Interviewer: The target is bacterial V-type ATP synthase subunit F: MKLAIIGERDFIWGFKGVGFSIFPVSDSSQVARALDAIGKGDYSLVYITETFAKAFLEKIDEVSKMAKVDITIIPGIQEKKLGLEKLRKIAIRAVGADIFSESQGVG

The starting antibody Fv, with its heavy chain (HC) and light chain (LC) each numbered sequentially, is: VH: QVQLVQSGAEVKKPGASVKVSCKVSGYLSTRSIIHWVRQAPGKGLEWMGGFVRIYGQAIYAQKFQGRVTMTEDTSTDTAYMELSSLRSEDTAVYYCATDPYKGPETIPFGPWGQGTLVTVSS VL: QSVVTQPPSVSAAPGQKVTISCSGSSSNIDFGGVSWYQQLPGTAPKLLIYDNNKRPSGIPDRFSGSKSGTSATLGITGLQTGDEADYYCGTDDYELQAYVFGGGTKLTVL

In silico complex, binder last:
């Protein structure tokens, strides 16, 4: 299972510690390139922060269909400090959507 | 204005560890990243890793994974990089540098510390 | 060896223009915002350009940056003897999951 996240550099870098490939972006050109790379890759689940997703809704849909990858929009940082526990919860939810033990037939 | 002031030069023997400090003066957002970059004599810049302040967690370049630890003491606004099992090839100037937060736009490696020479010799 | 390459040296006379190239791949130079750093002899690197072509406050407009595909270029016009330095490009690489610097270019002002 291959996970990725596209978004603000400060928000997404911590996700690398829990197994995500990171695509740090700051403008529309970088978002477009990140989505192109997702379309050519073997990702199962990709998060994109709301900040950058709004202008790319059609391309997100196109890449998701073409590459058969789940691209989910998530909110960015709204707290001054998120802490490792919140990062783990976000990552656990991503894993649980695909292979988490609760989704393996419990529920 | 943010200034990064590093600890002084060190001389170490192979197999030892070194811990370099980087004191942040001025305001630096908790959404900033503090990077460590080294430069061997006559060589180019090599990214070692970064401390992601908002998570309190470091991300390391694969080459240094297992030998390097990057931390921050928020009570003193000081970042640290510790490199263990030193070898002669670790002789370099070690820099801290930061990605100050500026909304969606991040300015990579804006402020740099002055550098810390670490010499590893037998 | 960096996955991003630069010429080892370039030279030009005072007042002239010089360009410094930075070559990479789809996972680094084409993808990321390219930055340029100046390292004067005996000093720490200093940011000149970020996000391909943006100048931080205090950097004169005779420094410029551009990018096309997997290649980026730093341009310096009106060369001064004080521009003699090492120049590095840098960007994120999503395959290596790391920040990468180019190998560096020594600019000599004749």
């Amino acid at each position: 299972m291959k996970l990725a996240i596209i978004g603000e550099r400060d928000f997404i870098w911590g996700f690398k510690g829990v197994g995500f490939s990171i695509f740090p972006v700051s403008d529309s050109s970088q978002v477009a390139r990140a989505l192109d790379a997702i379309g050519k890759g073997d990702y199962s689940l990709v998060y994109i922060t709301e900040t950058f997703a709004k202008a790319f809704l059609e391309k997100i849909d196109e890449v998701s269909k073409m590459a058969k990858v789940d691209i989910t929009i998530i909110p960015g940082i709204q707290e001054k400090k998120l802490g490792l526990e919140k990062l783990r919860k976000i990552a656990i939810r991503a894993v649980g959507a695909d292979i988490f033990s609760e989704s393996q037939g419990v529920g | 204005q943010v200034q990064l002031v590093q600890s002084g030069a060190e001389v170490k023997k192979p197999g030892a560890s070194v811990k370099v400090s980087c004191k942040v003066s001025g305001y630096l957002s908790t959404r900033s990243i503090i990077h460590w970059v080294r430069q061997a004599p006559g060589k180019g810049l090599e990214w070692m890793g970064g401390f992601v302040r908002i998570y309190g967690q470091a991300i390391y370049a694969q080459k240094f994974q297992g030998r390097v630890t990057m931390t921050e003491d928020t009570s003193t606004d000081t970042a640290y990089m510790e490199l263990s099992s030193l070898r002669s090839e670790d002789t370099a100037v070690y820099y801290c540098a930061t990605d100050p937060y500026k909304g969606p736009e991040t300015i990579p490696f804006g402020p740099w510390g002055q550098g810390t020479l670490v010499t590893v010799s037998s | 060896q960096s996955v991003v390459t630069q010429p080892p040296s370039v030279s030009a006379a005072p007042g002239q223009k010089v360009t410094i190239s930075c070559s990479g791949s789809s996972s680094n130079i084409d993808f990321g915002g390219v930055s340029w750093y100046q390292q004067l002899p005996g000093t720490a690197p200093k940011l000149l350009i970020y996000d391909n072509n943006k100048r931080p406050s205090g950097i004169p407009d005779r420094f410029s940056g551009s990018k096309s595909g997997t290649s980026a270029t730093l341009g310096i016009t009106g060369l001064q003897t004080g521009d003699e330095a090492d120049y590095y490009c840098g960007t994120d690489d999503y395959e290596l999951q790391a920040y990468v610097f180019g190998g560096g270019t020594k600019l000599t002002v004749l």

Designer: Every structure here, and every gain, loss or lack of change in binding, is a computational estimate rather than a measurement.

Interviewer: What happens with HC Y55V/D99W plus LC D92E?

Designer: HC Y55, in CDR-H2, hydrogen-bonds to the backbone of target F11 and rests against F11, G14, L82 and L87. HC D99 and LC D92 both form salt bridges with target R9, and D92 also touches P24. Predicted binding is much weaker, with no reliable pose. Shrinking the tyrosine and putting a bulky ring beside R9 could each hurt, but their effects can't be separated.

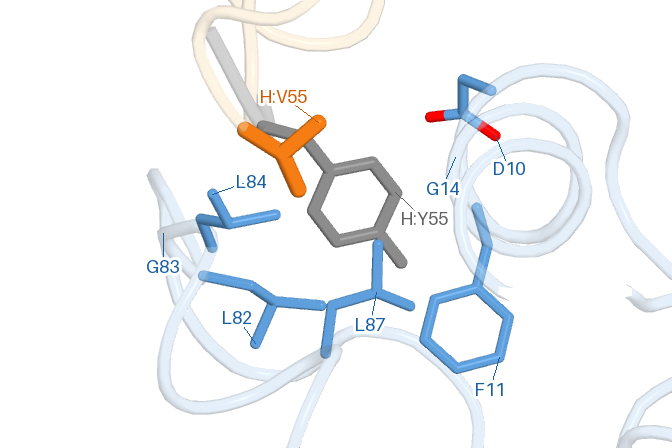
HC Y55V on the earlier pose near target F11, G14 and L87, with the old side chain gray, the new one orange and target residues blue. The close-ups each come from a single predicted structure, whose polar contacts are dashed; a bond that most other predictions lack is treated as absent in the text.

Interviewer: What about LC D30Y/F31L, in CDR-L1?

Designer: LC D30 holds target R33 through a salt bridge and a backbone hydrogen bond, while LC F31 lies against F23, P24, V25, R33 and A34. The pair is predicted to be strongly deleterious. The complex is too uncertain to read, though giving up both a charge pair and a broad aromatic contact is a plausible cause.

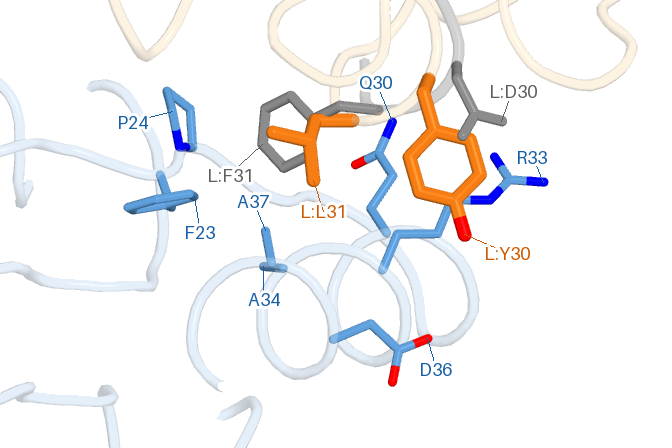
LC D30Y/F31L beside target F23, P24, R33 and A34.

Interviewer: And HC T106I?

Designer: That CDR-H3 threonine has no stable contact with the target. The replacement is predicted to be neutral, so the starting design stays the running best. Isoleucine reaches target D10, but a hydrocarbon probably gains little against an acidic residue.

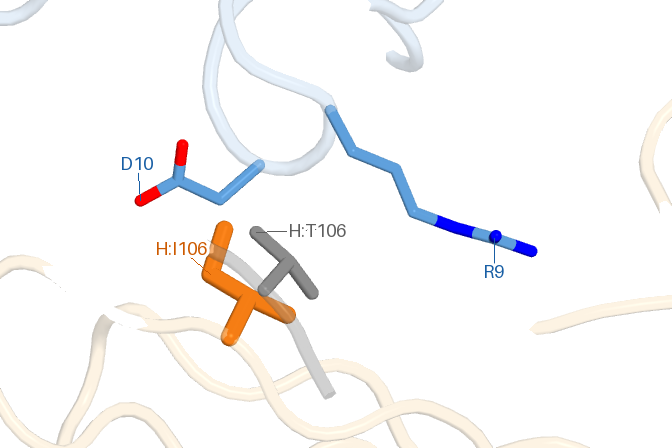
HC T106I near target R9 and D10.

Interviewer: How does HC Y55K/Y101L fare?

Designer: HC Y55 sits by target F11 and the two leucines, and HC Y101, in CDR-H3, leans on D10. Predicted binding falls sharply, and no dependable pose emerges. Two aromatic surfaces disappear together, so neither replacement can be blamed alone.

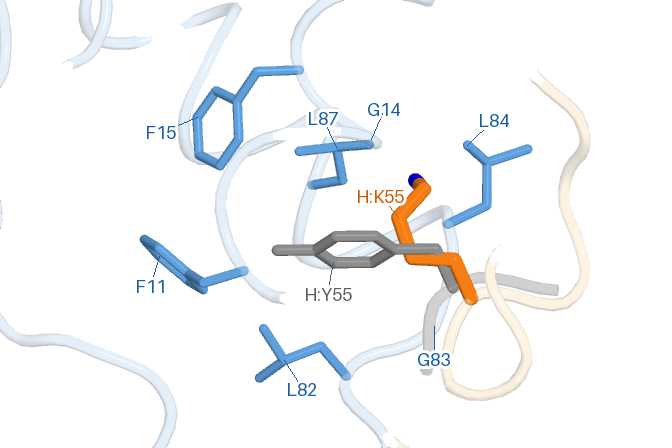
HC Y55K on the earlier pose, near target F11, G14, L82 and L87.

Interviewer: What does HC R31Y do?

Designer: This CDR-H1 arginine forms a salt bridge with target D10 and touches I77. With tyrosine, predicted binding is far weaker. The model can't place the antibody with confidence, leaving open whether the lost charge or the added ring matters.

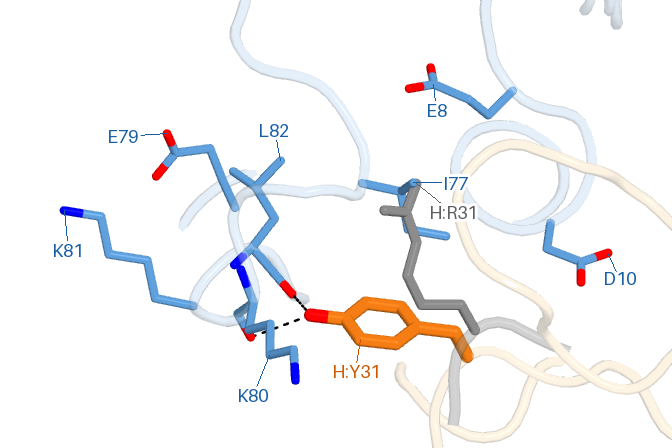
HC R31Y near target D10, I77 and K80.

Interviewer: Suppose HC Y55R/T106I is combined with LC D92F?

Designer: HC Y55 has its contacts around target F11, HC T106 has no lasting partner, and LC D92, in CDR-L3, meets R9 and P24. The combination is predicted to be beneficial and becomes the running best.

HC R55 hydrogen-bonds to the backbone of target D10 and touches L87, HC I106 meets R9, and LC F92 lies on target I22 and P24. LC Y99 gains contact with target W13 as HC H35 loses it, and hydrogen bonds to the target's K80 and L82 backbone vanish. A ring may suit that nonpolar strand patch better than an acid, but this mutant can't assign the credit.

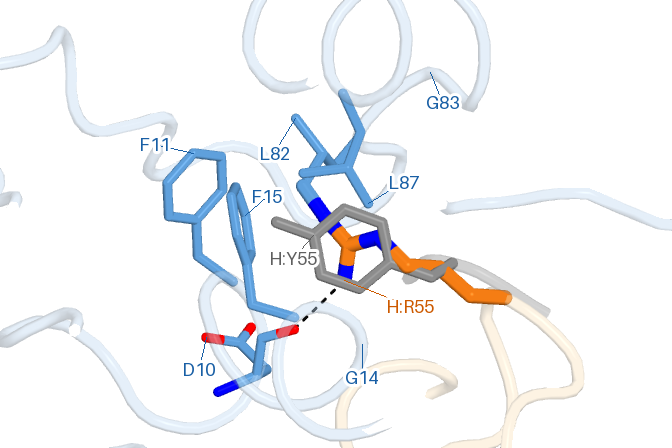
HC Y55R near target D10, F11 and L87.

Interviewer: From there, what about HC R31E with LC F31E?

Designer: HC R31 still pairs with target D10, and LC F31 covers F23, P24, V25 and A34. Predicted binding is much weaker, without a trustworthy pose. One glutamate would face another acid and the other a nonpolar patch, so either could be responsible.

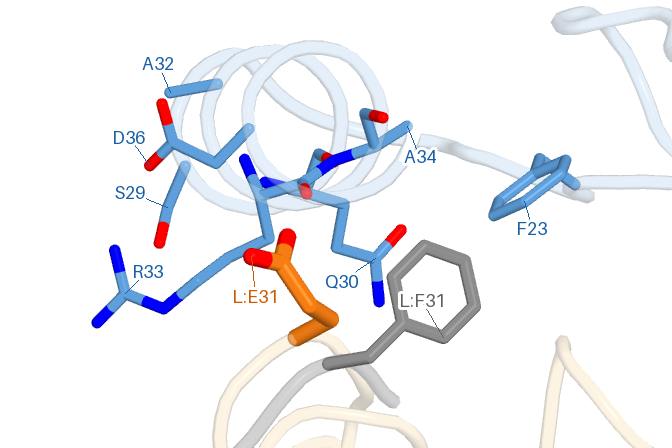
LC F31E on the earlier pose, near target F23, R33 and A34.

Interviewer: And LC F92L alone?

Designer: The phenylalanine rests on target I22 and P24. Leucine is predicted to be highly deleterious, and the binding mode becomes uncertain. Being hydrophobic is apparently not enough here; the ring's size or flat shape may matter.

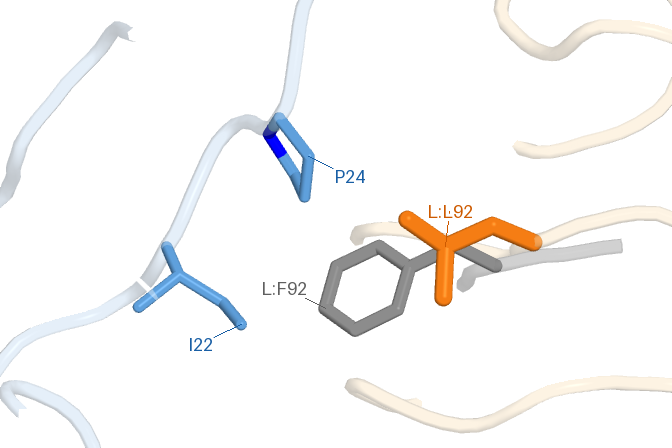
LC F92L beside target I22 and P24.

Interviewer: How about HC R31P?

Designer: That replaces the arginine bridging to target D10. Predicted binding is stronger, and this mutant is the new running best. Proline makes no consistent target contact, so the contacts don't explain the gain. It may restrain CDR-H1 in a useful shape, which tyrosine and glutamate would not do. The salt bridge is evidently dispensable in this design.

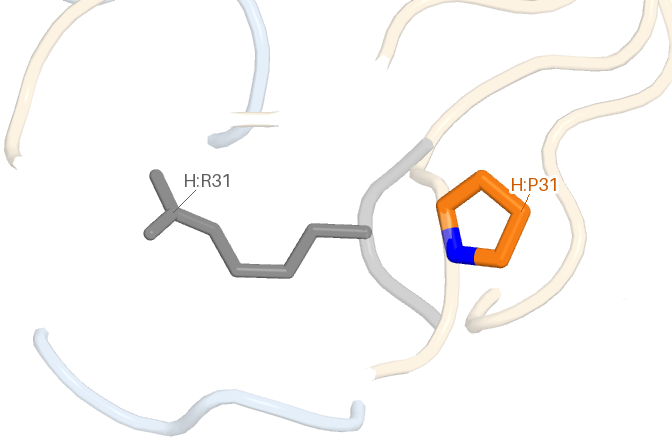
HC R31P, with the old binder laid onto the new pose and no target residue close enough to draw.

Interviewer: What comes of HC I54E/G56P, in CDR-H2?

Designer: HC I54 touches target K80, and HC G56 has no steady partner. The pair is predicted to be beneficial and is carried forward. E54 makes no lasting contact, so there is no sign of a salt bridge to K80, while P56 settles against target G83. HC P31 now touches target D10, and HC Y101 loses a hydrogen bond to it. A stiffer loop might help, though neither replacement is seen alone.

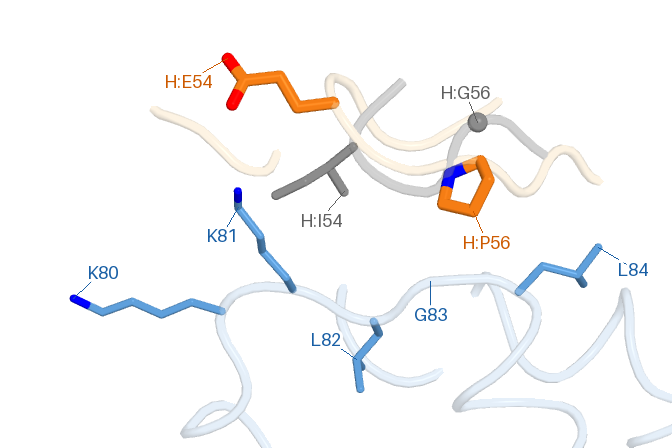
HC I54E/G56P beside target K80, L82 and G83.

Interviewer: What if LC F92D restores the original aspartate?

Designer: It takes the ring off target I22 and P24. Predicted binding is far weaker. The aspartate regains its salt bridge to target R9 and still touches P24, but no longer I22. LC Y99 loses a hydrogen bond to R9 and HC G50 loses one to W13, and a few new contacts elsewhere don't compensate. This single change suggests that an aromatic on the strand is worth more here than another acid at R9.

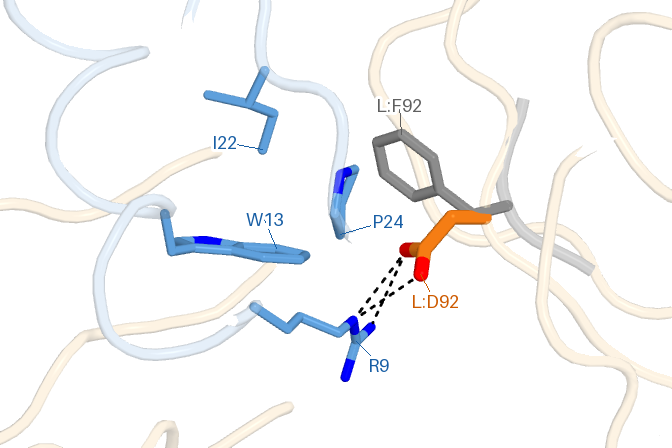
LC F92D among target R9, W13, I22 and P24.

Interviewer: And LC G32P?

Designer: This CDR-L1 glycine only grazes target Q30. The replacement is predicted to be strongly deleterious. P32 gains a backbone hydrogen bond to target R33, whose salt bridge shifts from LC D30 to LC D51, and HC I106 reaches target S26. The loop may need glycine's flexibility to keep D30 in place.

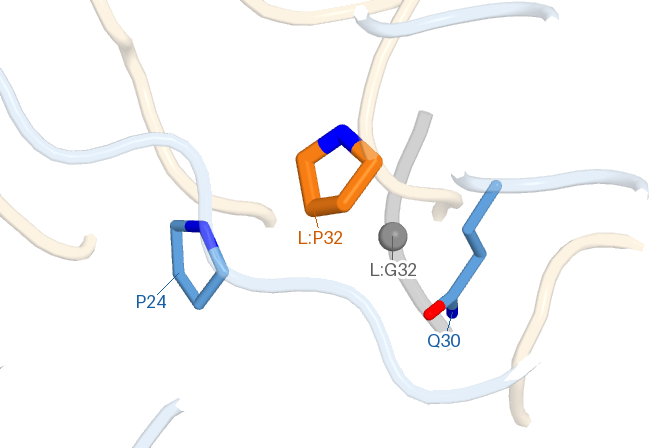
LC G32P near target P24 and Q30.

Interviewer: What is the result of HC D99H with LC Y94F/Q97D?

Designer: HC D99 pairs with target R9. In CDR-L3, Y94 touches target F23 and A37, while Q97 lies along K16, S21 and I22, hydrogen-bonding to the I22 backbone. Predicted binding drops steeply, with no credible pose. Losing the salt bridge or the glutamine's hydrogen bond could explain it, but the replacements aren't separated.

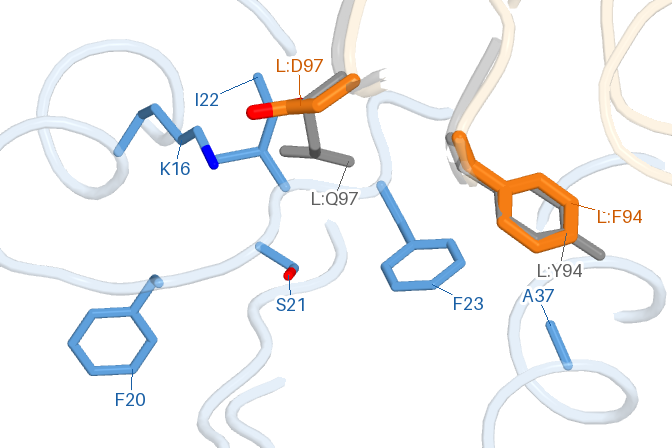
LC Y94F/Q97D on the earlier pose, near target K16, I22, F23 and A37.

Interviewer: How does HC I59Y compare?

Designer: This CDR-H2 isoleucine contacts target W13, K16 and I22. With tyrosine, predicted binding is weaker. The ring keeps W13 and K16 but misses I22, and the HC G50 backbone loses its hydrogen bond to W13. A compact, branched side chain seems to fit better.

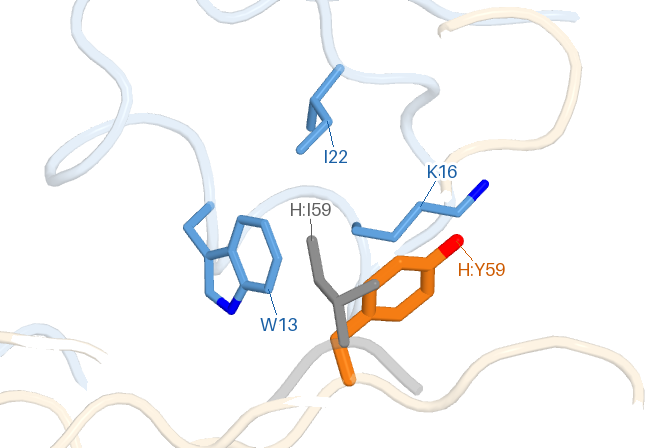
HC I59Y beside target W13, K16 and I22.

Interviewer: And HC I33N with LC F92Y/Y99V?

Designer: HC I33, in CDR-H1, touches target R9 and W13. LC F92 covers I22 and P24, and LC Y99 hydrogen-bonds to R9 and presses on W13. Together the replacements are predicted to be very deleterious. Y92 keeps the strand contacts and adds a hydrogen bond to the I22 backbone, but N33 only brushes R9 and V99 loses touch with the target. The HC G50 bond to W13 and the HC P31 contact with D10 also go. Stripping the surroundings of R9 and W13 is the likely cost, so tyrosine at LC 92 remains an open question.

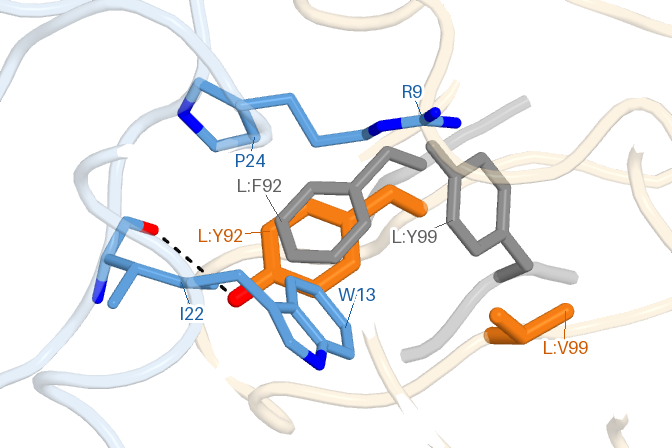
LC F92Y/Y99V near target R9, W13, I22 and P24.

Interviewer: Which design comes out best overall?

Designer: The one carrying HC R31P/I54E/Y55R/G56P/T106I and LC D92F. Its predicted binding is much stronger than the starting design's, and its interface is modelled with confidence. Its sequence is: VH: QVQLVQSGAEVKKPGASVKVSCKVSGYLSTPSIIHWVRQAPGKGLEWMGGFVRERPQAIYAQKFQGRVTMTEDTSTDTAYMELSSLRSEDTAVYYCATDPYKGPEIIPFGPWGQGTLVTVSS VL: QSVVTQPPSVSAAPGQKVTISCSGSSSNIDFGGVSWYQQLPGTAPKLLIYDNNKRPSGIPDRFSGSKSGTSATLGITGLQTGDEADYYCGTFDYELQAYVFGGGTKLTVL

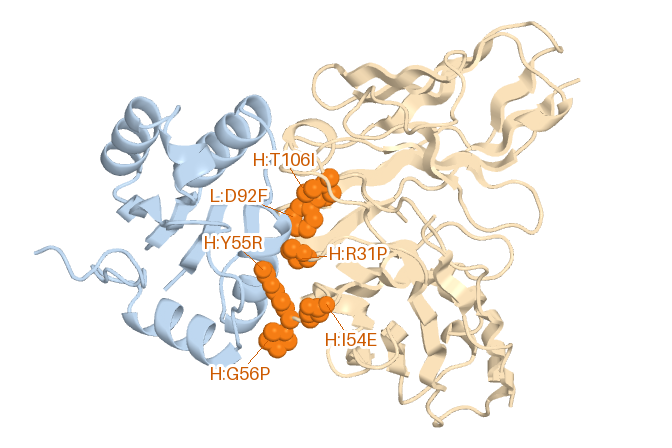
The whole final complex, with the target pale blue, the binder pale orange and side chains that differ from the start as orange spheres.

Interviewer: So what does this target want from a binder?

Designer: The predictions favor enclosing the target's helical W13 with hydrophobic side chains, from HC I33, W47, V52 and I59 and LC Y99, plus a backbone hydrogen bond from HC G50. Target R9 is met by an acid at HC 99 and a hydrogen bond from LC Y99, and target R33 by an acid at LC 30. The strand from S21 to P24 takes aromatics at LC 31, 92 and 94 and a glutamine at LC 97 bonding to its backbone. Among these, phenylalanine at LC 92 has the clearest support, since many others change only in combination or not at all.

At the edge, the predictions favor proline at HC 31 and, as parts of combined changes, HC E54, R55 and P56. They argue against leucine or aspartate at LC 92, tyrosine at HC 31 or 59, and proline at LC 32. A new salt bridge or hydrogen bond doesn't appear to pay if the contacts around target W13 and the strand are lost.